Researcher: The target is the pyrroloquinoline quinone biosynthesis peptide chaperone PqqD: MSAVSPDNRPRLAPKARLRWDRKAARYMLLYPERGLVLNATAADVVQLCTGEHTVGVIVERLTAKYAAQPREAIEQEVLTFLTRMAERGLIRNGDD

The starting nanobody is: DVQLVESGGGLVQAGGSLRVSCAASGRTSDLSAMGWFRQAPGKEREFVAAIRLKTGSTYYADSVKGRFTISRDSAKNTVYLQMNSLKPEDTAVYYCAADELHLLLELESAADAEYWGQGTQVTVSS

Here is the predicted structure of the unmutated complex.
Amino acid sequence: MSAVSPDNRPRLAPKARLRWDRKAARYMLLYPERGLVLNATAADVVQLCTGEHTVGVIVERLTAKYAAQPREAIEQEVLTFLTRMAERGLIRNGDD
Amino acid sequence: DVQLVESGGGLVQAGGSLRVSCAASGRTSDLSAMGWFRQAPGKEREFVAAIRLKTGSTYYADSVKGRFTISRDSAKNTVYLQMNSLKPEDTAVYYCAADELHLLLELESAADAEYWGQGTQVTVSS
Repeated sequence: MSAVSPDNRPRLAPKARLRWDRKAARYMLLYPERGLVLNATAADVVQLCTGEHTVGVIVERLTAKYAAQPREAIEQEVLTFLTRMAERGLIRNGDD
Repeated sequence: DVQLVESGGGLVQAGGSLRVSCAASGRTSDLSAMGWFRQAPGKEREFVAAIRLKTGSTYYADSVKGRFTISRDSAKNTVYLQMNSLKPEDTAVYYCAADELHLLLELESAADAEYWGQGTQVTVSS
């Protein structure tokens, strides 16, 4: 299992797309096998997975938005999420 | 194509204990977290507890900390909520929930979990 580091620049894999579902008023992550409903926090992270932002920057932005949570908890949750995405081939880490 | 089935609900006197269970079936290997929400009559569904299936990390709403314990079986397809020191205000339908890709940062708001069970009634009498 590959570890995700704060210096990685995650990018949503070409097979996956983030879509807004008007009927359900929430984001969906769509890829060829299926779609997944994302909660607001997961959608926030995916929107920043453009290859332009390090994991560290992503954590900083979520910390500003979810100020009631300790930074360490936010970092752990972001790393957990990105690791799951990478395991499923839904994000790419680095500058490729 | 994940199904969640709750069991163990019932009537209990205040101060008592009850354990509810949730069994997941279907495509369970992709699940990352499982947990419990509850909904009392006339109220919004609220977060109760969650567990990360791989690591065992647990999360609790402030209203249940110290009284409720979430755990999982060794196969990681069944989770339990042990509810001790029950109060009448714990009366609700308890729903099992699961997700593959959610972050657990908004624990007190209504959550759009990916999968839900049908719910089990817990009634705490005074």

How does it sit?

Modeller: The structures are computed, so every effect on binding is a prediction, not a measurement. Numbering is sequential along each chain, not an antibody scheme. The binder leads with CDR3, whose Leu103 nestles among target Thr41, Ala42, Val45, Glu77, Val78 and Phe81. Binder Glu100 forms salt bridges with target Arg34 and Arg88, CDR2's Arg52 and Tyr59 engage target Glu77, and CDR1 rests against target Arg84. This is our reference until a mutant improves on it.

Researcher: What does D112E+E114A do?

Modeller: It is predicted to bind worse. In the reference, binder Asp112 pairs with target Arg26, while binder Glu114 grazes target Leu36 and Val37. The mutant cannot be placed reliably, so the cause is unclear.

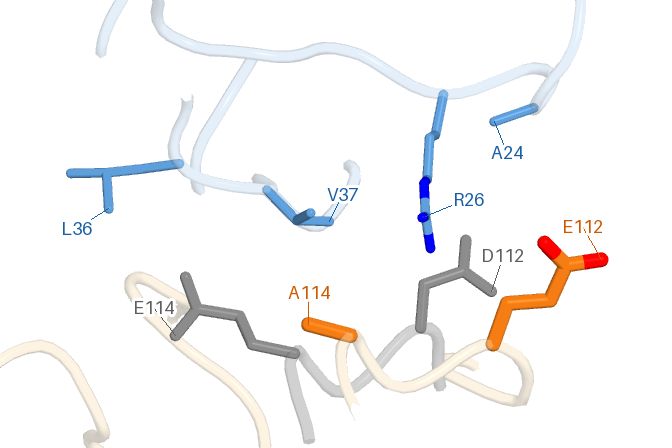
D112E+E114A near target Arg26, Leu36 and Val37, with old side chains gray, new ones orange and target residues blue. Only one of the repeated predictions is pictured each time, with dashes for its possible hydrogen bonds; the text goes by what most predictions agree on, which may be fewer bonds.

Researcher: And D30W+L105I?

Modeller: Predicted affinity increases, making this the reference. Binder Trp30 keeps the backbone hydrogen bond to target Arg84 and extends its packing from target Arg88 to Glu87. Binder Ile105 still meets target Ile74 and Glu77 and adds Thr41 and Tyr66. Broader packing may outweigh some lost contacts, though neither substitution can be credited alone.

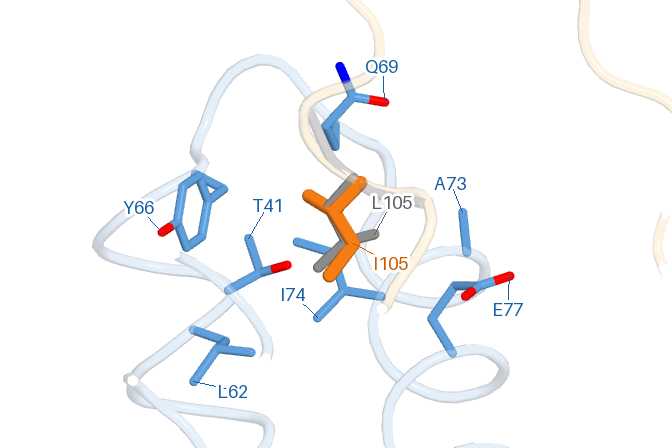
L105I among target Thr41, Tyr66, Ile74 and Glu77.

Researcher: What about S32M+I105Y?

Modeller: The pair is predicted to be harmful. Binder Ser32 only brushes target Thr80 and Arg84, whereas binder Ile105 is well surrounded. Tyrosine may be too bulky there, but no dependable structure confirms that.

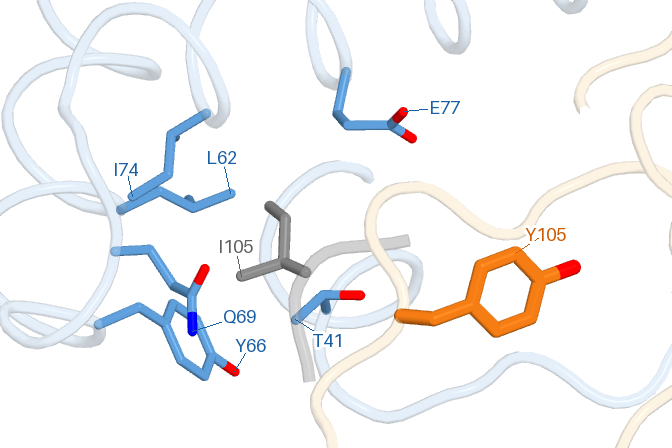
I105Y laid onto the reference pose, near target Thr41, Tyr66 and Ile74.

Researcher: How does L103V+D112E fare?

Modeller: It is predicted to bind far worse, and its placement is uncertain. Binder Asp112 has little contact in the reference, while Leu103 fills a largely nonpolar pocket that the shorter valine may underfill.

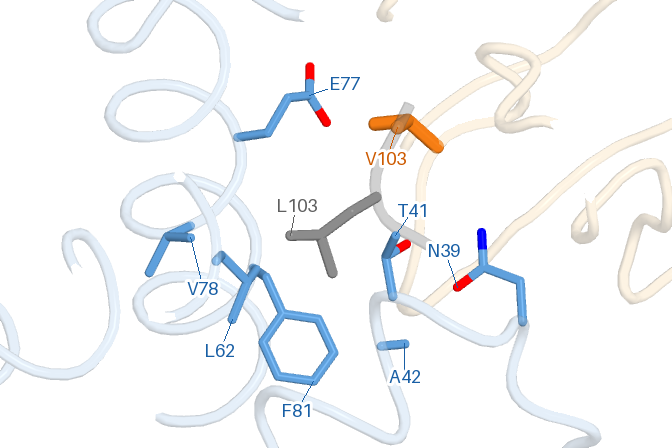
L103V laid onto the reference pose, near target Ala42, Val78 and Phe81.

Researcher: And E114F+Y115F?

Modeller: Predicted affinity decreases. Phenylalanine lacks the hydroxyl that presumably lets binder Tyr115 hydrogen-bond to target Arg34, and replacing binder Glu114 removes a nearby negative charge. Either could matter, but the new contacts are unresolved.

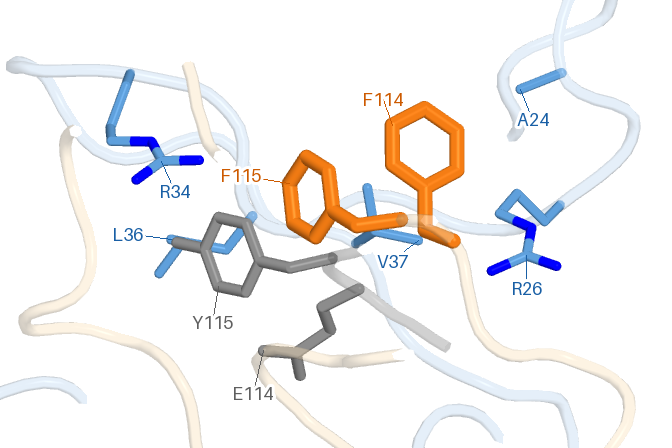
E114F+Y115F beside target Arg34, Leu36 and Val37.

Researcher: What happens with W30D+S32D+L103P?

Modeller: It is predicted to diminish binding, with no trustworthy bound structure. It removes the binder's tryptophan from beside target Glu87 and Arg88, and replaces the pocket-filling leucine with proline, which constrains the backbone. Those are plausible costs, and the share of S32D is unknown.

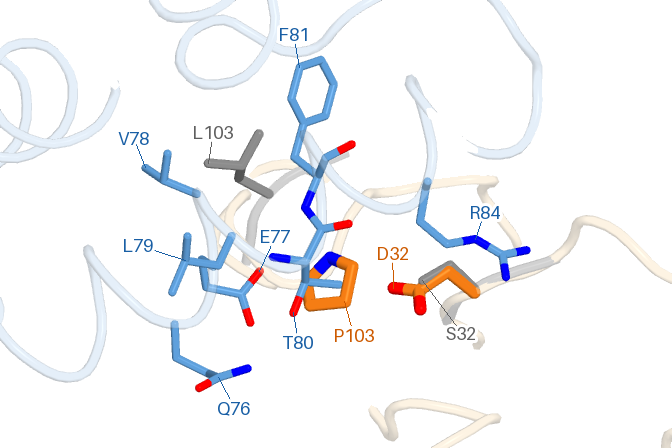
L103P+S32D laid onto the reference pose, near target Glu77, Phe81 and Arg84.

Researcher: What about H102V+L104V?

Modeller: This mutant is predicted to bind worse. In the reference, binder His102 hydrogen-bonds to the backbone of target Val37 and Asn39, and binder Leu104 holds target Glu77 through packing and a backbone hydrogen bond. Valine's side chain cannot hydrogen-bond, and its branching near the backbone might distort the loop, but the modelled complex is too uncertain to tell.

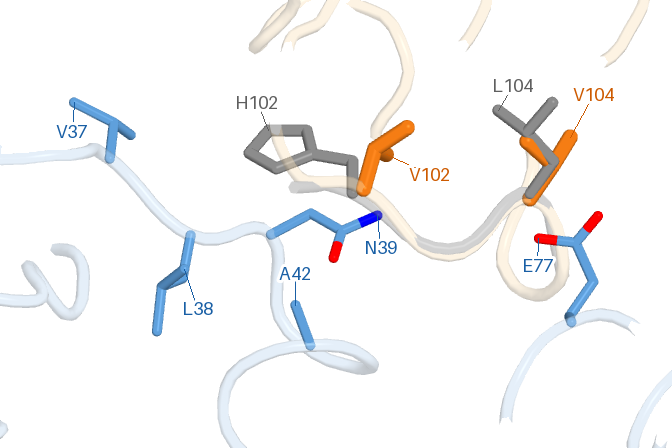
H102V+L104V near target Val37, Asn39 and Glu77.

Researcher: And S29N+H102L?

Modeller: This is predicted to be harmless, but no improvement, so the reference stays. Binder Asn29 skims target Arg84 as serine does. Binder Leu102 loses histidine's hydrogen bonds to the backbone of target Val37 and Asn39. Gains elsewhere, including a salt bridge from binder Glu114 to target Arg34, may compensate.

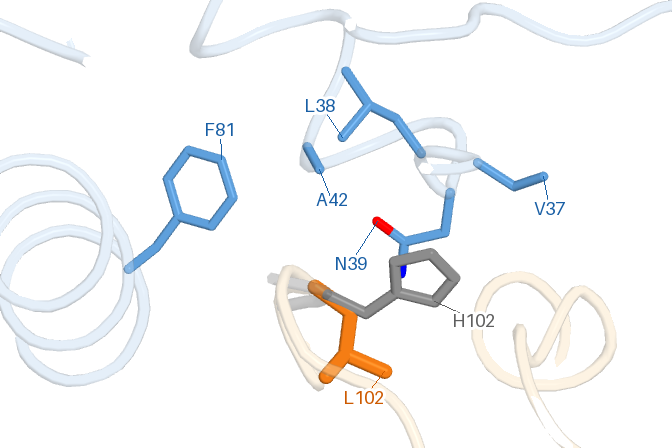
H102L near target Asn39, Ala42 and Phe81.

Researcher: What does S32D+K54S+D112E do?

Modeller: It is predicted to boost binding and becomes the reference. Binder Asp32 lies against target Arg84 and forms a salt bridge that serine cannot offer. Binder Ser54 lightly meets target Thr80, whereas the lysine has no lasting contact, and binder Glu112 gains a backbone hydrogen bond to target Arg26. Binder Tyr115 loses its bond to target Arg34. The new charge pair is an appealing explanation, but the three substitutions cannot be separated.

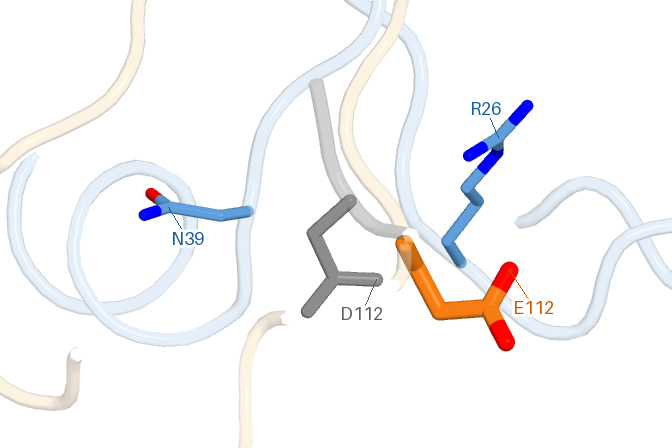
D112E beside target Arg26 and Asn39.

Researcher: How does R27Y+S29W+R52Y fare?

Modeller: Predicted affinity decreases sharply, and no reliable arrangement emerges. Replacing binder Arg27 removes a positive charge close to target Arg34, which might seem useful, but replacing binder Arg52 forfeits the salt bridge to target Glu77. That loss, or tryptophan's bulk in place of the scarcely engaged binder Ser29, could be responsible.

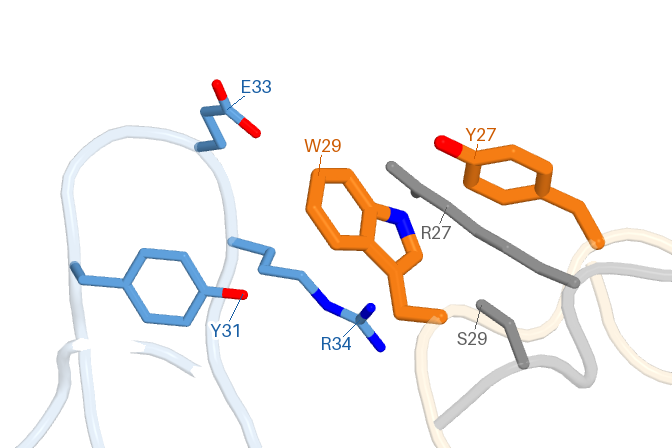
S29W+R27Y laid onto the reference pose, near target Tyr31, Glu33 and Arg34.

Researcher: And H102Q+E106N?

Modeller: The pair is predicted to be helpful and is carried forward as the reference. Binder Gln102 trades histidine's bonds to the target backbone for a hydrogen bond to target Asn39. Binder Asn106 rests on target Tyr66 as glutamate does, without the charge. Binder Tyr115 regains its bond to target Arg34, while several backbone hydrogen bonds disappear. These mixed changes offer no single clear cause.

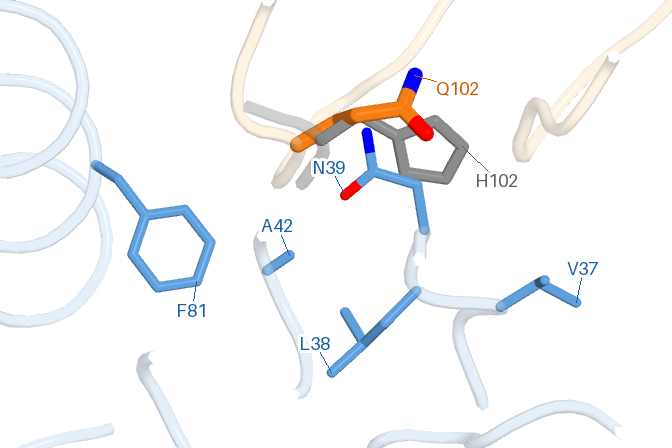
H102Q near target Val37, Leu38 and Asn39.

Researcher: What about Q102H+L103V+L104I?

Modeller: It is predicted to bind far worse. These consecutive binder residues hold target Asn39, the nonpolar pocket and Glu77 in the reference. Two adjacent side chains that branch near the backbone may fit this stretch poorly, although the mutant's own contacts cannot be established.

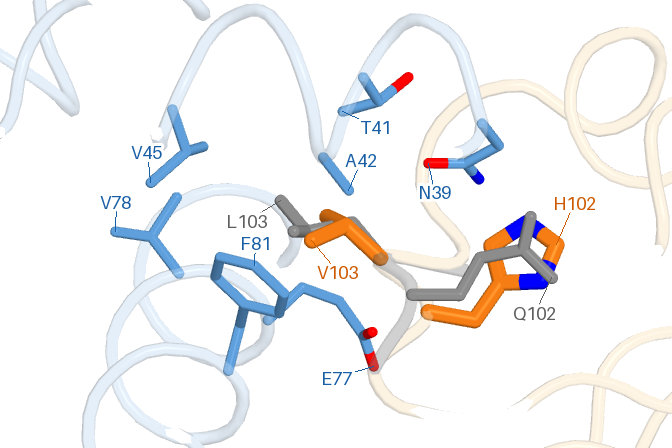
L103V+Q102H near target Asn39, Val45, Val78 and Phe81.

Researcher: What happens with L104I+E114A?

Modeller: It is predicted to diminish binding greatly. Binder Ile104 keeps the backbone hydrogen bond to target Glu77 but loses leucine's packing there, and binder Ala114 no longer reaches target Leu36. The salt bridge between binder Glu100 and target Arg88 also goes. Scattered new packing apparently fails to make up for these losses.

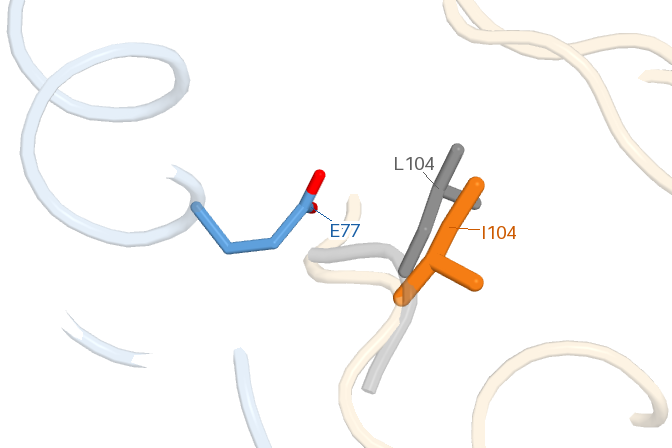
L104I beside target Glu77.

Researcher: And Q102H+L103V?

Modeller: Predicted affinity decreases steeply. Binder His102 touches target Asn39 without glutamine's hydrogen bond. Binder Val103 retains its backbone bond to that residue and still meets target Thr41, Ala42 and Phe81, but falls short of Val45, Glu77 and Val78. This supports the idea that the pocket needs leucine's reach, though the histidine may share the blame.

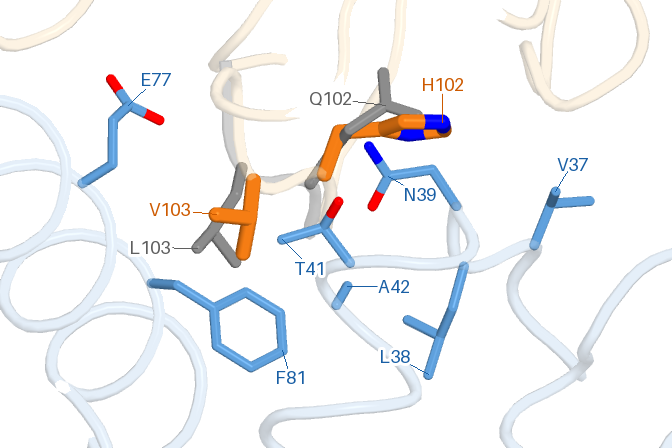
L103V+Q102H near target Asn39, Thr41, Ala42 and Phe81.

Researcher: How does Q102H+E108P+E114A fare?

Modeller: Predicted affinity is about unchanged, and the reference stays. Binder His102 lies against target Leu38 and Asn39 without glutamine's hydrogen bond, binder position 108 has no stable contact either way, and binder Ala114 meets target Val37 instead of Leu36. Binder Glu100 loses its salt bridge to target Arg88, perhaps offset by new contacts from binder Trp30 to target Arg34, Leu36 and Arg88.

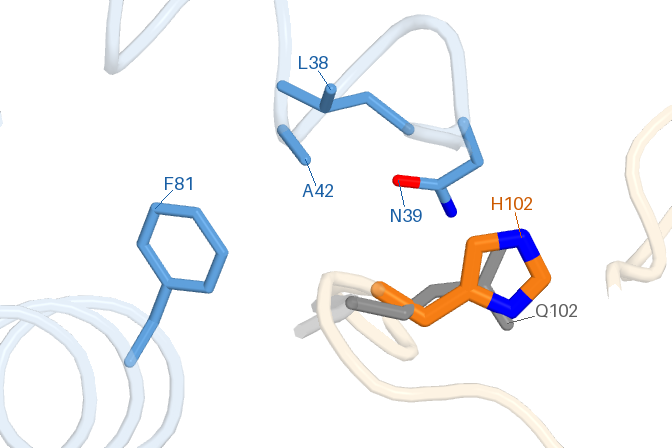
Q102H near target Leu38, Asn39 and Phe81.

Researcher: And just Q102H+E108P?

Modeller: That is predicted to be very harmful. Binder His102 bonds to the backbone of target Asn39, and binder Pro108 remains out of contact. Binder Leu103, Leu104 and Ile105 lose packing against target Val45, Glu77 and Gln69, respectively, suggesting a looser loop. The previous mutant differs only by E114A, so alanine appears helpful in this background, for reasons the local contacts leave unclear.

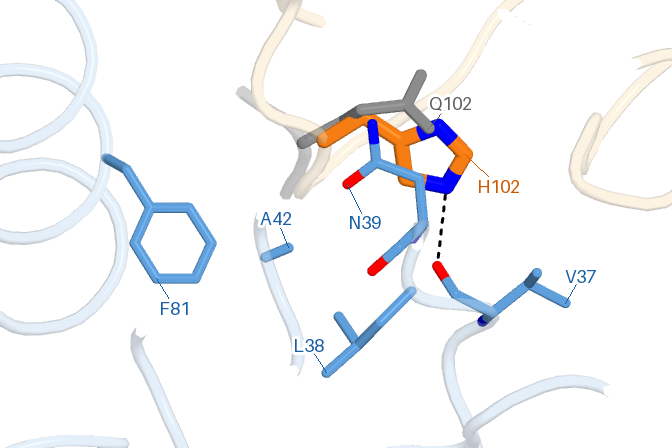
Q102H near target Val37, Leu38 and Asn39.

Researcher: What does Q102H+L103V+A110L do?

Modeller: It is predicted to bind much worse. Binder His102 lacks glutamine's hydrogen bond, and binder Val103 again misses target Val45, Glu77 and Val78. Binder Leu110, like alanine, makes no sustained contact, so it seems to offer nothing in return. Binder Asn106 and Tyr115 also let go of target Tyr66 and Arg34.

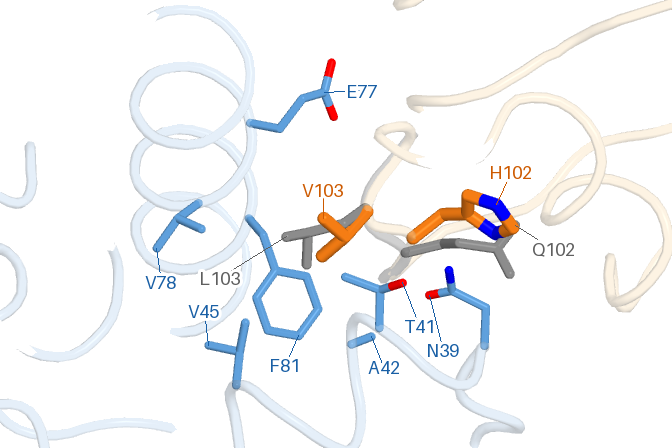
L103V+Q102H near target Asn39, Val45, Glu77 and Val78.

Researcher: What about R27L+E100S+L107F?

Modeller: Predicted affinity decreases substantially. Binder Ser100 offers only a backbone hydrogen bond to target Arg88, replacing glutamate's salt bridges to target Arg34 and Arg88 and its packing against Leu36. Binder Leu27 removes a like charge near those arginines but makes no lasting contact, and binder Phe107 loses leucine's faint touch on target Asn39. The missing salt bridges are the likeliest cost, though E100S is not isolated.

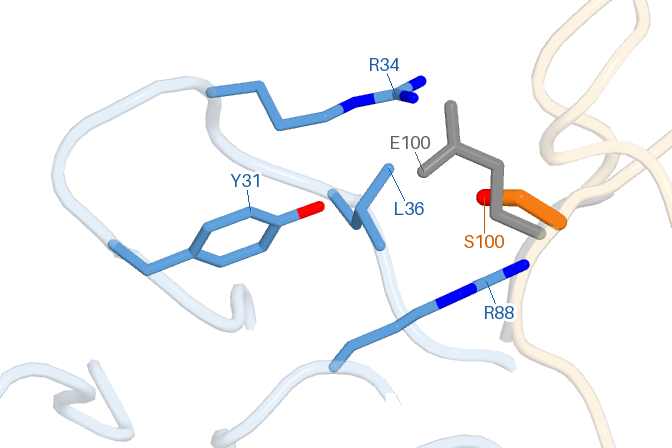
E100S near target Arg34, Leu36 and Arg88.

Researcher: And Q102H+L104I?

Modeller: The pair is predicted to be strongly harmful. Binder His102 swaps glutamine's hydrogen bond for bonds to the backbone of target Val37 and Asn39, and binder Ile104 keeps leucine's contacts with target Glu77. Binder Arg27 loses its packing against target Arg34, but the contacts do not explain so large a drop.

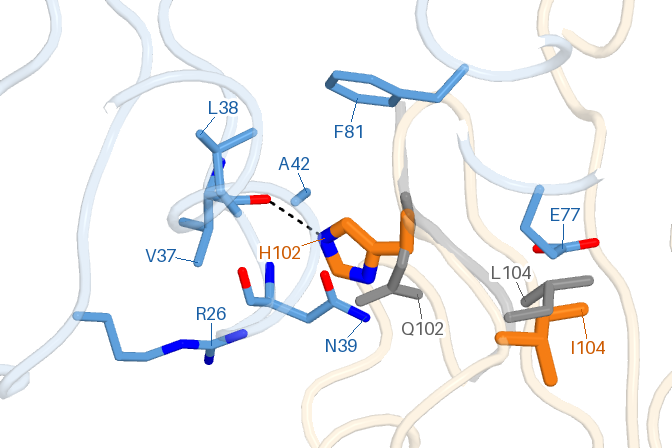
Q102H+L104I near target Val37, Asn39 and Glu77.

Researcher: Which design comes out best overall?

Modeller: The reference carrying D30W+S32D+K54S+H102Q+L105I+E106N+D112E. It is predicted to bind far better than the starting design, with moderate confidence in its modelled interface.

Its sequence is: DVQLVESGGGLVQAGGSLRVSCAASGRTSWLDAMGWFRQAPGKEREFVAAIRLSTGSTYYADSVKGRFTISRDSAKNTVYLQMNSLKPEDTAVYYCAADELQLLINLESAAEAEYWGQGTQVTVSS

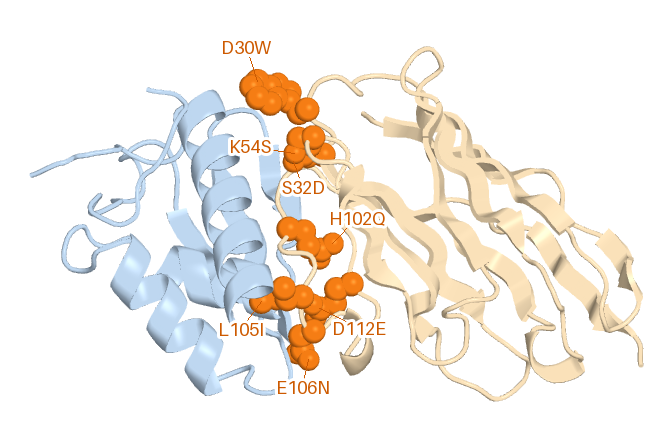
The whole final complex, with the target pale blue, the binder pale orange and side chains that differ from the start as orange spheres.

Researcher: So what does this target want from a binder?

Modeller: The predictions favor a nonpolar CDR3 core. Binder Leu101 covers target Leu36 and Met85, binder Leu103 reaches into the pocket lined by target Val45, Val78 and Phe81, and binder Leu104 and Ile105 lie along target Glu77. Beside them, the best design has neutral polar residues, binder Gln102 at target Asn39 and binder Asn106 at target Tyr66.

Around that core, they favor complementary charges: acidic binder residues at 100, facing target Arg34 and Arg88, and at 32, facing target Arg84, with binder Arg52 opposite target Glu77. Binder Trp30 adds broad packing, while binder Tyr59 and Tyr115 supply hydrogen bonds.

They disfavor mutants with valine or proline at binder position 103, valine or isoleucine at 104, or tyrosine at 105, and those that remove the charge at 52 or 100. Returning to histidine at 102 usually accompanies a large predicted loss, though not always. Every mutant combines substitutions, so these preferences are inferences, best supported where they recur, as with keeping leucine at 103 and 104.